# Mutating a nanobody against a Chamaesiphon aspartic protease

Target sequence: MTMFGRVNRSREAILKLVILGDENLKVAVDAVIDTGFNGDLILPLETISELGLKIQGYQKAILGDGTISQFQVYAATVIWDGARKLVEVNAATSGALIGMGLLEGYKLEVDSIPDGVVTIGVLEL

Starting nanobody: QVQLVESGGGLVQVGGSLRLSCVVSGSVFDFQLIGWYRQAPGKRREMVADIYGDGGADYAGSVKGRFTISRDNAKKTSYLQMNNVKPEDTGVYYCRLFAFDDYWGQGTQVTVSS

The two are predicted to dock like this:
Amino acid sequence: MTMFGRVNRSREAILKLVILGDENLKVAVDAVIDTGFNGDLILPLETISELGLKIQGYQKAILGDGTISQFQVYAATVIWDGARKLVEVNAATSGALIGMGLLEGYKLEVDSIPDGVVTIGVLEL
Amino acid sequence: QVQLVESGGGLVQVGGSLRLSCVVSGSVFDFQLIGWYRQAPGKRREMVADIYGDGGADYAGSVKGRFTISRDNAKKTSYLQMNNVKPEDTGVYYCRLFAFDDYWGQGTQVTVSS
């Protein structure tokens, strides 16, 4: 199965990602594909709150200035390649990002022009 | 262009059965999630059933056990089997495809008569 997205006017590869909430709630977000992010998914805190996502745990990270910060990790179910998939969610003040964790096993193709096609398909080896 | 066309609506007696179809046409190939929604006059459009690409399904509580959603990926078609219909099932039924954009059909009327 192949997932499709678009390059927006800000030169970002966008995929519309459906996220499941409580009581059959389904929210679609425009997520930027970010191959520099090695996790699954980043969501804005507002989106996490609206969906009622549950805290899964905490992580520690060393920031750019060398300080250690602790941040909450959430879990969410998303629709990925036509199936429900439980993923790890990191909160940020940025928009939604799709990382290399979700892309594992997939080939990403990007026509890097405005309105260019983004294609994500199962990697055939 | 992606198009969704519902069919199979009509008049049905209370306790009867009706099968709706939604045919998807166009160049879109990510048939991941398709939903059926309904709208009664003066009410908001409400979710009835969703079917995922893997065949899993979710139902609104008001239709669970009476309605069955299915899909035929080769025909790019979703079906909504409506059994034991009630007056509150009256409304316009729409199919929705979750793809790069949100796509909706034009709707098919279902009228449950007593």

The target is a clan AA aspartic protease, or possibly one domain of it, from an unclassified Chamaesiphon. The site comprises its N-terminus around Phe4, the strands and loop from Lys16 to Ala28, helical Glu50, and the turn from Ile79 to Arg84. Numbering is sequential along each chain, with no antibody scheme, and residues belong to the nanobody unless marked as the target's. Every structure here is a prediction, and every effect on binding is computed from the modelled interface rather than measured.

## D30G and F31I

In CDR1, Asp30 rests against target Phe4, while Phe31 has no lasting contact. The double mutant outperforms the start in silico and becomes the running best. Gly30 only grazes target Phe4 and Ile31 stays free, but Phe29 now reaches target Gly5 and Arg6, and Gln32 hydrogen-bonds to the target Lys16 backbone. The benefit may come from a resettled loop.

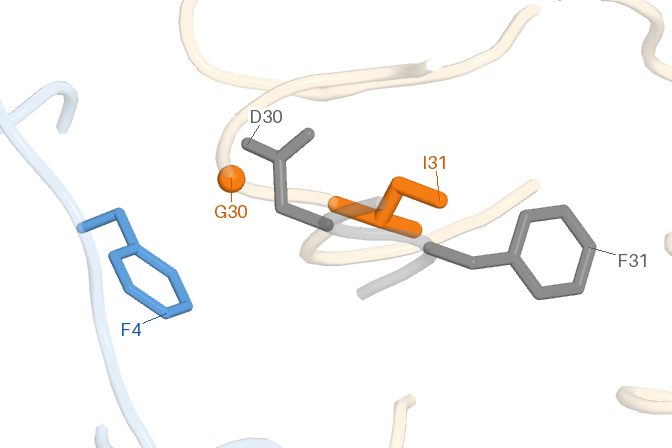
D30G and F31I near target Phe4, with the old binder laid onto the new pose (old side chains gray, new ones orange, target blue). Throughout, dashed lines are the polar contacts of just the one model drawn; only those that persist from model to model count as bonds in the text.

## A57L

Ala57 in CDR2 just brushes target Arg84. With leucine there, the design is far more likely to bind, by the model, and the mutation is kept. The pose shifts: the contacts just gained disappear, and Gln32 instead hydrogen-bonds to the backbone of target Asp81 and Gly82. Leu57 itself still only brushes the arginine, so its own contacts do not explain the gain.

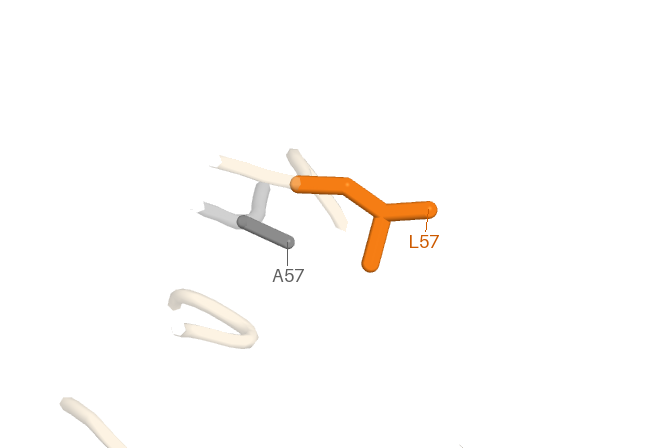
A57L, with no target residue close enough to be drawn.

## F29T, Y52R, D54R and D58T

Phe29 currently lacks a steady partner. Tyr52 hydrogen-bonds to target Lys26 and lies against target Ile79 and Arg84, Asp54 meets target Gly82 and Ala83, and Asp58 forms a salt bridge with target Lys26. The combination is computed to be strongly unfavorable and is dropped. No reliable pose emerges, plausibly because CDR2 trades acids for arginines opposite a positive patch.

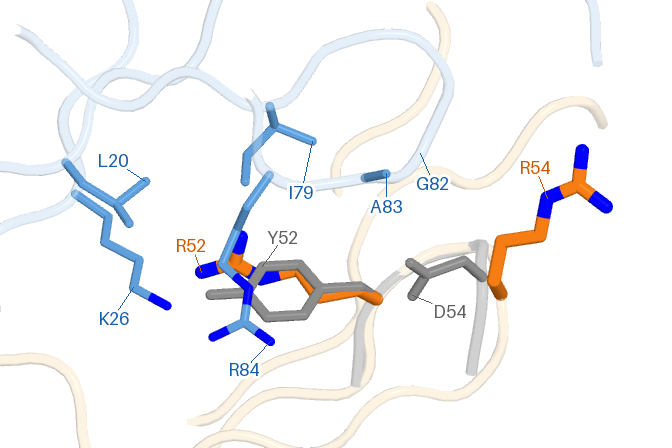
Y52R and D54R laid onto the earlier design's pose, near target Lys26, Ile79 and Arg84.

## D54N

Asp54 shares a backbone hydrogen bond with target Gly82 and touches target Ala83. Asparagine performs about equally in silico, so the running best stands. The alanine contact goes but the hydrogen bond survives, suggesting that the main chain matters more here than the charge.

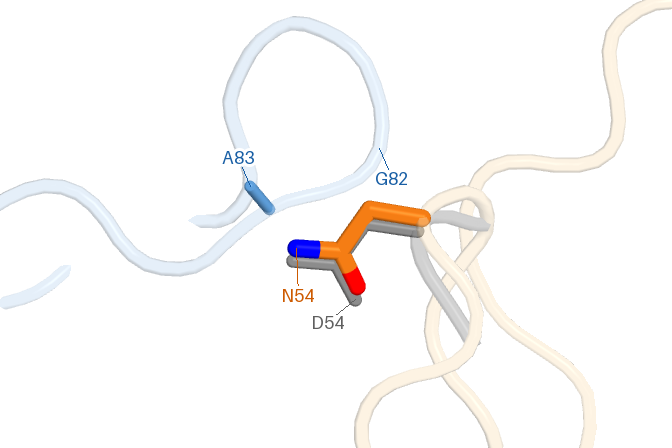
D54N beside target Gly82 and Ala83.

## I31P, Y52K, D54N and L57F

Ile31 skims target Met1 and Leu57 skims target Arg84; Tyr52 engages target Lys26, Ile79 and Arg84, and Asp54 the target's Gly82 turn. This variant underperforms badly in silico and is discarded. Its placement is too uncertain to read contacts from. D54N was tolerated alone, so suspicion falls on the others, including a lysine that would face two basic target residues.

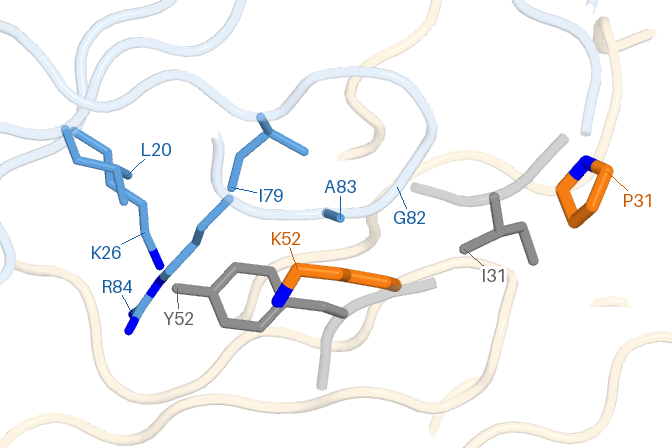
Y52K and I31P, shown with target Lys26, Ile79 and Arg84.

## G30S and D58W

Gly30 lies at the edge of target Thr2, and Asp58 pairs with target Lys26. By the model, the mutant is much less likely to bind, and it is set aside. Ser30 gains a hydrogen bond to the target Thr2 backbone and Trp58 leans on target Asn24, but the salt bridge is gone, as is the bond from Gln32 to target Asp81. These losses probably outweigh the additions.

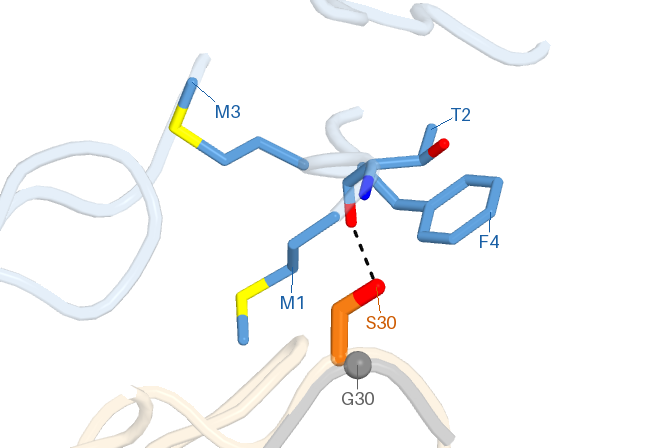
G30S beside target Met1, Thr2, Met3 and Phe4.

## D54N, G56D, F98L and F100E

Asp54 sits at target Gly82 and Ala83, and Gly56 has no regular partner. In CDR3, Phe98 covers target Lys16, Leu17, Val18 and Ile79, while Phe100 spans target Phe4 to Arg6. Together the mutations are computed to be favorable, and all enter the running best.

Asn54 keeps the backbone bond, Leu98 retains most of the hydrophobic patch, and Glu100 still touches target Phe4. Asp56 approaches target Arg84, with which Asp58 now forms a salt bridge. Added negative charge may suit this basic surface, although no single mutation can be credited.

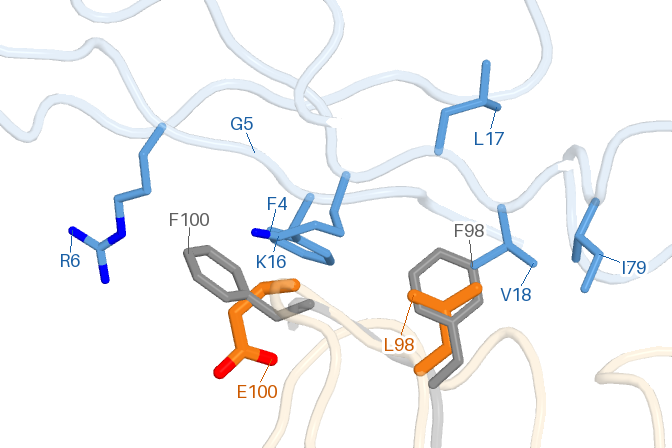
F98L and F100E with target Phe4, Arg6, Lys16, Val18 and Ile79.

## F29L, Q32V, N54D and L98T

Phe29 contacts target Phe4, Gln32 and Asn54 hydrogen-bond to the target's Asp81–Gly82 backbone, and Leu98 lies on target Lys16, Val18 and Ile79. The variant underperforms in silico and is not retained. Leu29 and Asp54 preserve their predecessors' contacts, but Val32 touches target Ile79 without hydrogen bonding, and Thr98 reaches only target Val18. Lost polar anchoring and thinner hydrophobic cover are both plausible causes.

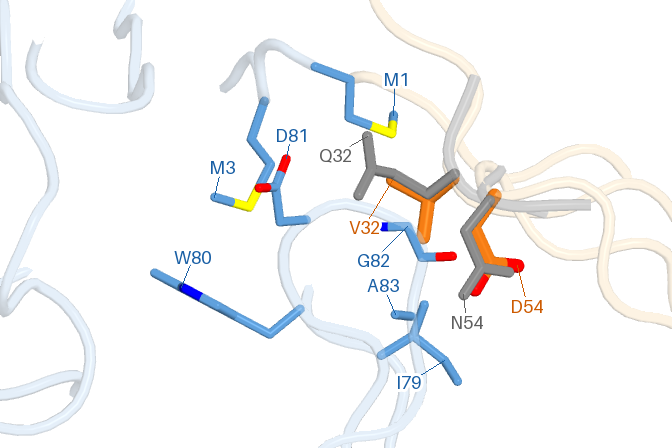
Q32V and N54D near target Ile79, Asp81, Gly82 and Ala83.

## F29V

The ring of Phe29 sits against target Phe4. Valine leaves the design about as likely to bind, by the model, and is not adopted. It makes the same contact, so a smaller hydrophobic side chain appears sufficient.

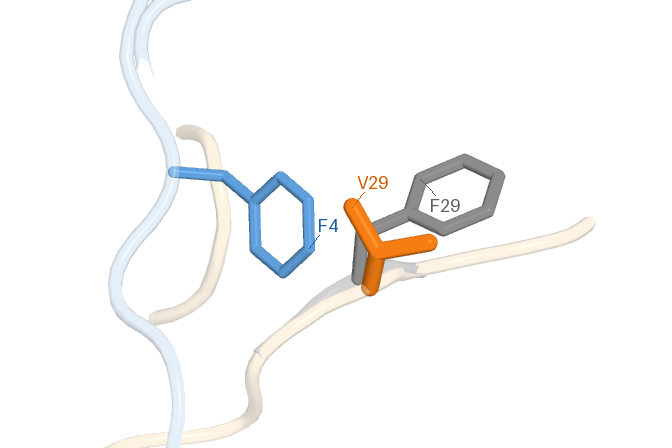
F29V beside target Phe4.

## F29L and I31R

Phe29 touches target Phe4, whereas Ile31 hardly reaches target Met1. The pair is computed to be highly unfavorable, leaving the running best unchanged. Arg31 engages the target's first residues, including the Thr2 backbone, but the pose shifts, Leu29 loses its partner, and Gln32 lets go of target Asp81 and Gly82. The new attachment may pull CDR1 off a better one.

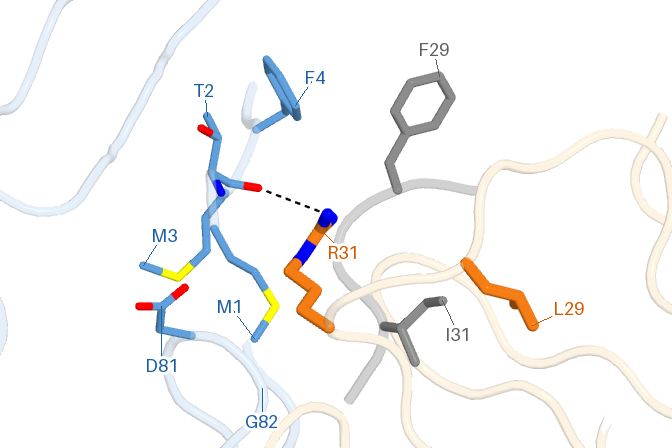
I31R and F29L near target Met1 to Phe4, Asp81 and Gly82, with the old binder laid onto the new pose.

## Q32E, L33Y, D56E and R96V

Gln32 binds the backbone of the target turn, Leu33 meets target Ile79, and Asp56 grazes target Arg84. Arg96 in CDR3 lies along target Val18 and hydrogen-bonds to the target Lys26 backbone. The model rates this design less likely to bind, and it is dropped.

Glu32 keeps the backbone bonds, Tyr33 adds target Lys26, and Glu56 forms a salt bridge with target Arg84. Val96, however, makes no stable contact, and framework Tyr37 and Arg44 lose their hold on target Lys26, Leu25 and Glu50, which may account for the decline.

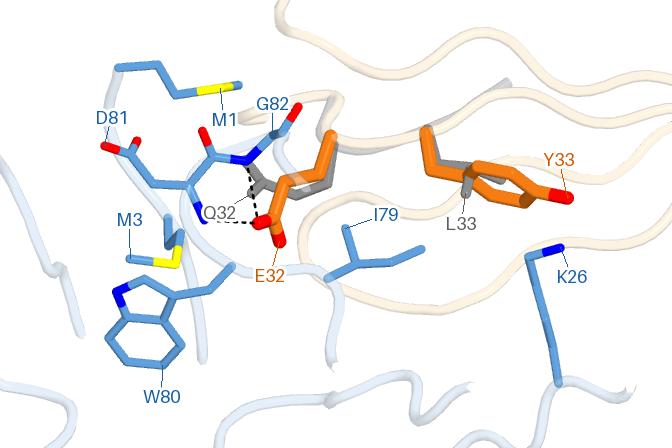
Q32E and L33Y with target Met1, Lys26, Ile79, Asp81 and Gly82.

## I31D, L33H, Y52D and G53Y

Ile31 is marginally in touch with target Met1, and Leu33 contacts target Ile79. Tyr52 links target Lys26, Ile79 and Arg84, and Gly53 bonds to the target Gly82 backbone. In silico, the mutant falls far below the running best and is abandoned. It has no dependable pose. Stripping hydrophobic cover from target Ile79 or crowding the turn with tyrosine could be responsible.

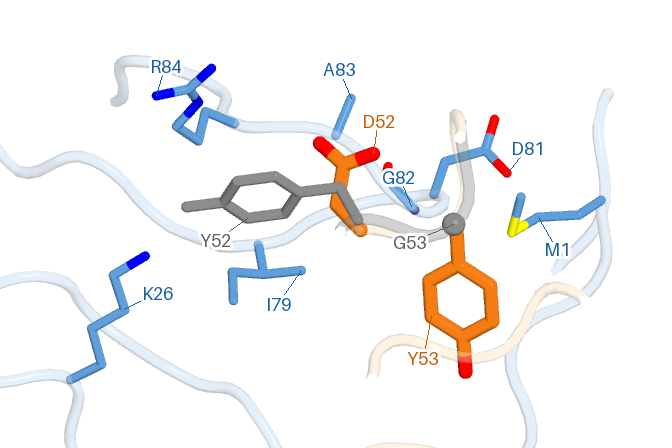
G53Y and Y52D laid onto the earlier design's pose, near target Lys26, Ile79, Gly82 and Arg84.

## L33F and D102L

Leu33 rests on target Ile79, and Asp102 in CDR3 on target Lys16 and Ala28. These mutations are computed to be very unfavorable, and neither is kept. Phe33 extends to target Val18, but Leu102 scarcely meets the old partners, and Tyr37 and Arg44 lose packing contacts. The larger ring may disturb the fit, or target Lys16 may need an acidic neighbor.

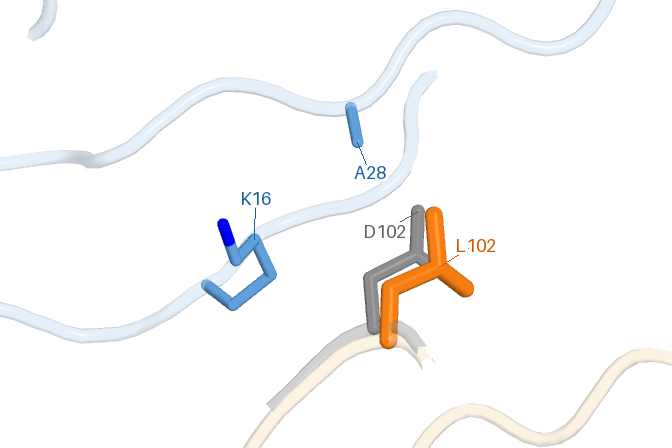
D102L beside target Lys16 and Ala28.

## D58Y and E100R

Asp58 forms salt bridges with target Lys26 and Arg84, while Glu100 touches target Phe4. The variant is far less likely to bind, by the model, so the running best remains. Tyr58 lies against target Arg84 without pairing charges, Arg100 comes close to the likewise positive target Arg6, and Asp101 loses its salt bridge to target Lys16. Both mutations plausibly spoil the charge match.

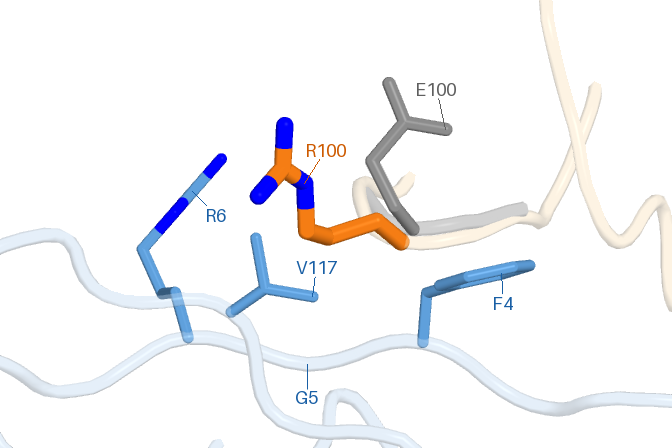
E100R near target Phe4, Gly5 and Arg6.

## E100D

Glu100 lies against target Phe4. The shorter acid is computed to be roughly neutral and is not carried forward. Asp100 makes only a glancing contact, suggesting that close packing here contributes little.

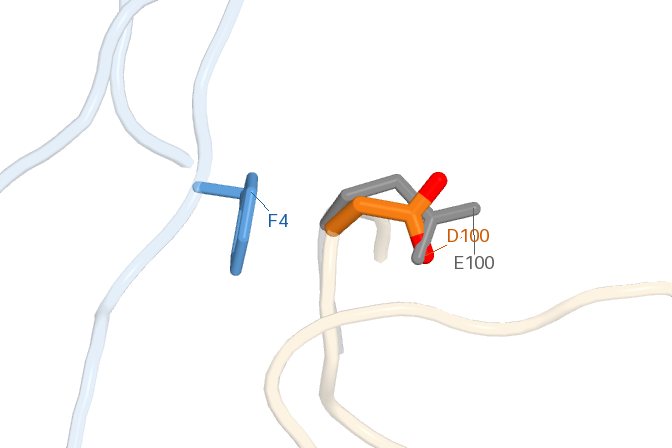
E100D beside target Phe4.

## F29L and E100D

Both Phe29 and Glu100 contact target Phe4. The double mutant roughly matches the running best in silico without replacing it. Leu29 keeps its contact, and Asp100 again loosens. This tolerance of leucine points to I31R as the likelier problem in the earlier F29L and I31R pair.

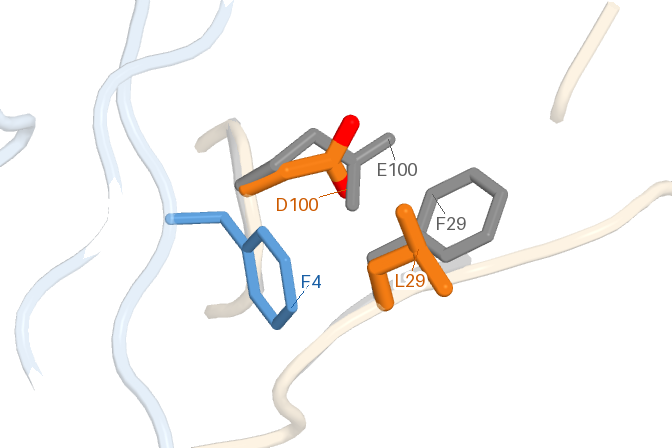
E100D and F29L around target Phe4.

## R96S

Arg96 runs along target Val18 and hydrogen-bonds to the target Lys26 backbone. Serine underperforms by a wide margin in silico and is not kept. Like valine before it, it makes no lasting contact, and Tyr37 and Arg44 again slip from target Lys26 and Leu25. This lone mutation suggests that arginine's reach and hydrogen bond help seat the neighboring framework.

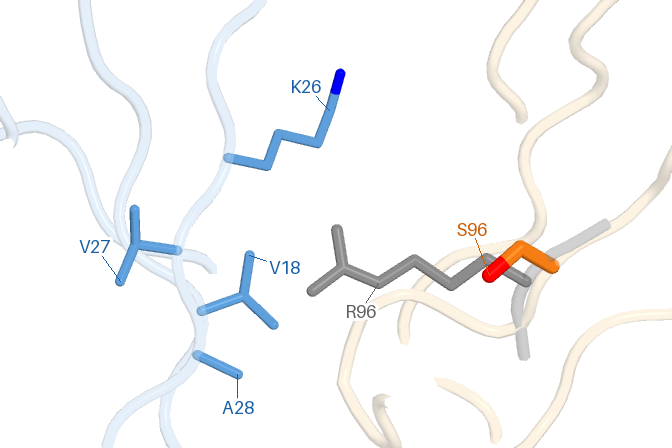
R96S with target Val18, Lys26, Val27 and Ala28.

## The resulting design

The overall best carries D30G, F31I, D54N, G56D, A57L, F98L and F100E. It far outperforms the start in silico, with a confidently predicted interface.

Final nanobody: QVQLVESGGGLVQVGGSLRLSCVVSGSVFGIQLIGWYRQAPGKRREMVADIYGNGDLDYAGSVKGRFTISRDNAKKTSYLQMNNVKPEDTGVYYCRLLAEDDYWGQGTQVTVSS

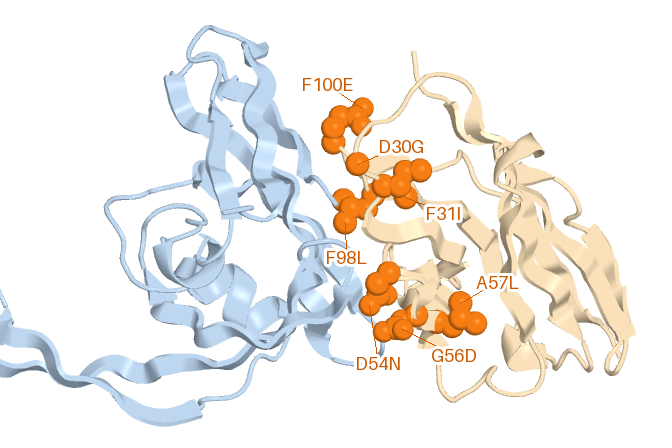
The final complex, with the target pale blue, the binder pale orange, and side chains that differ from the start as orange spheres.

## What this target wants from a binder

The predictions favor acids opposite the target's basic residues: Asp50 and Asp58 at target Lys26, Asp58 also at target Arg84, and Asp101 and Asp102 near target Lys16. Hydrophobic Leu33, Tyr52 and Leu98 cover the patch around target Val18 and Ile79, with the tyrosine also hydrogen-bonding to target Lys26.

They also favor hydrogen bonds to the target backbone, from Gln32, Gly53 and Asn54 at the Asp81–Gly82 turn and from Arg96 at Lys26, supported by framework contacts through Tyr37, Arg44, Glu46 and Met47. Single mutations most clearly support arginine at 96 and leucine over alanine at 57. Position 29 accepts several hydrophobic side chains, 54 takes asparagine or aspartate, and 100 takes either acid.

The modelled results argue against shortening Arg96, replacing Tyr52 or Asp58, adding positive charge near the target's lysines and arginines, and gaining N-terminal contacts at the expense of the turn. Apart from the first, these cautions rest on combined mutations and are less certain.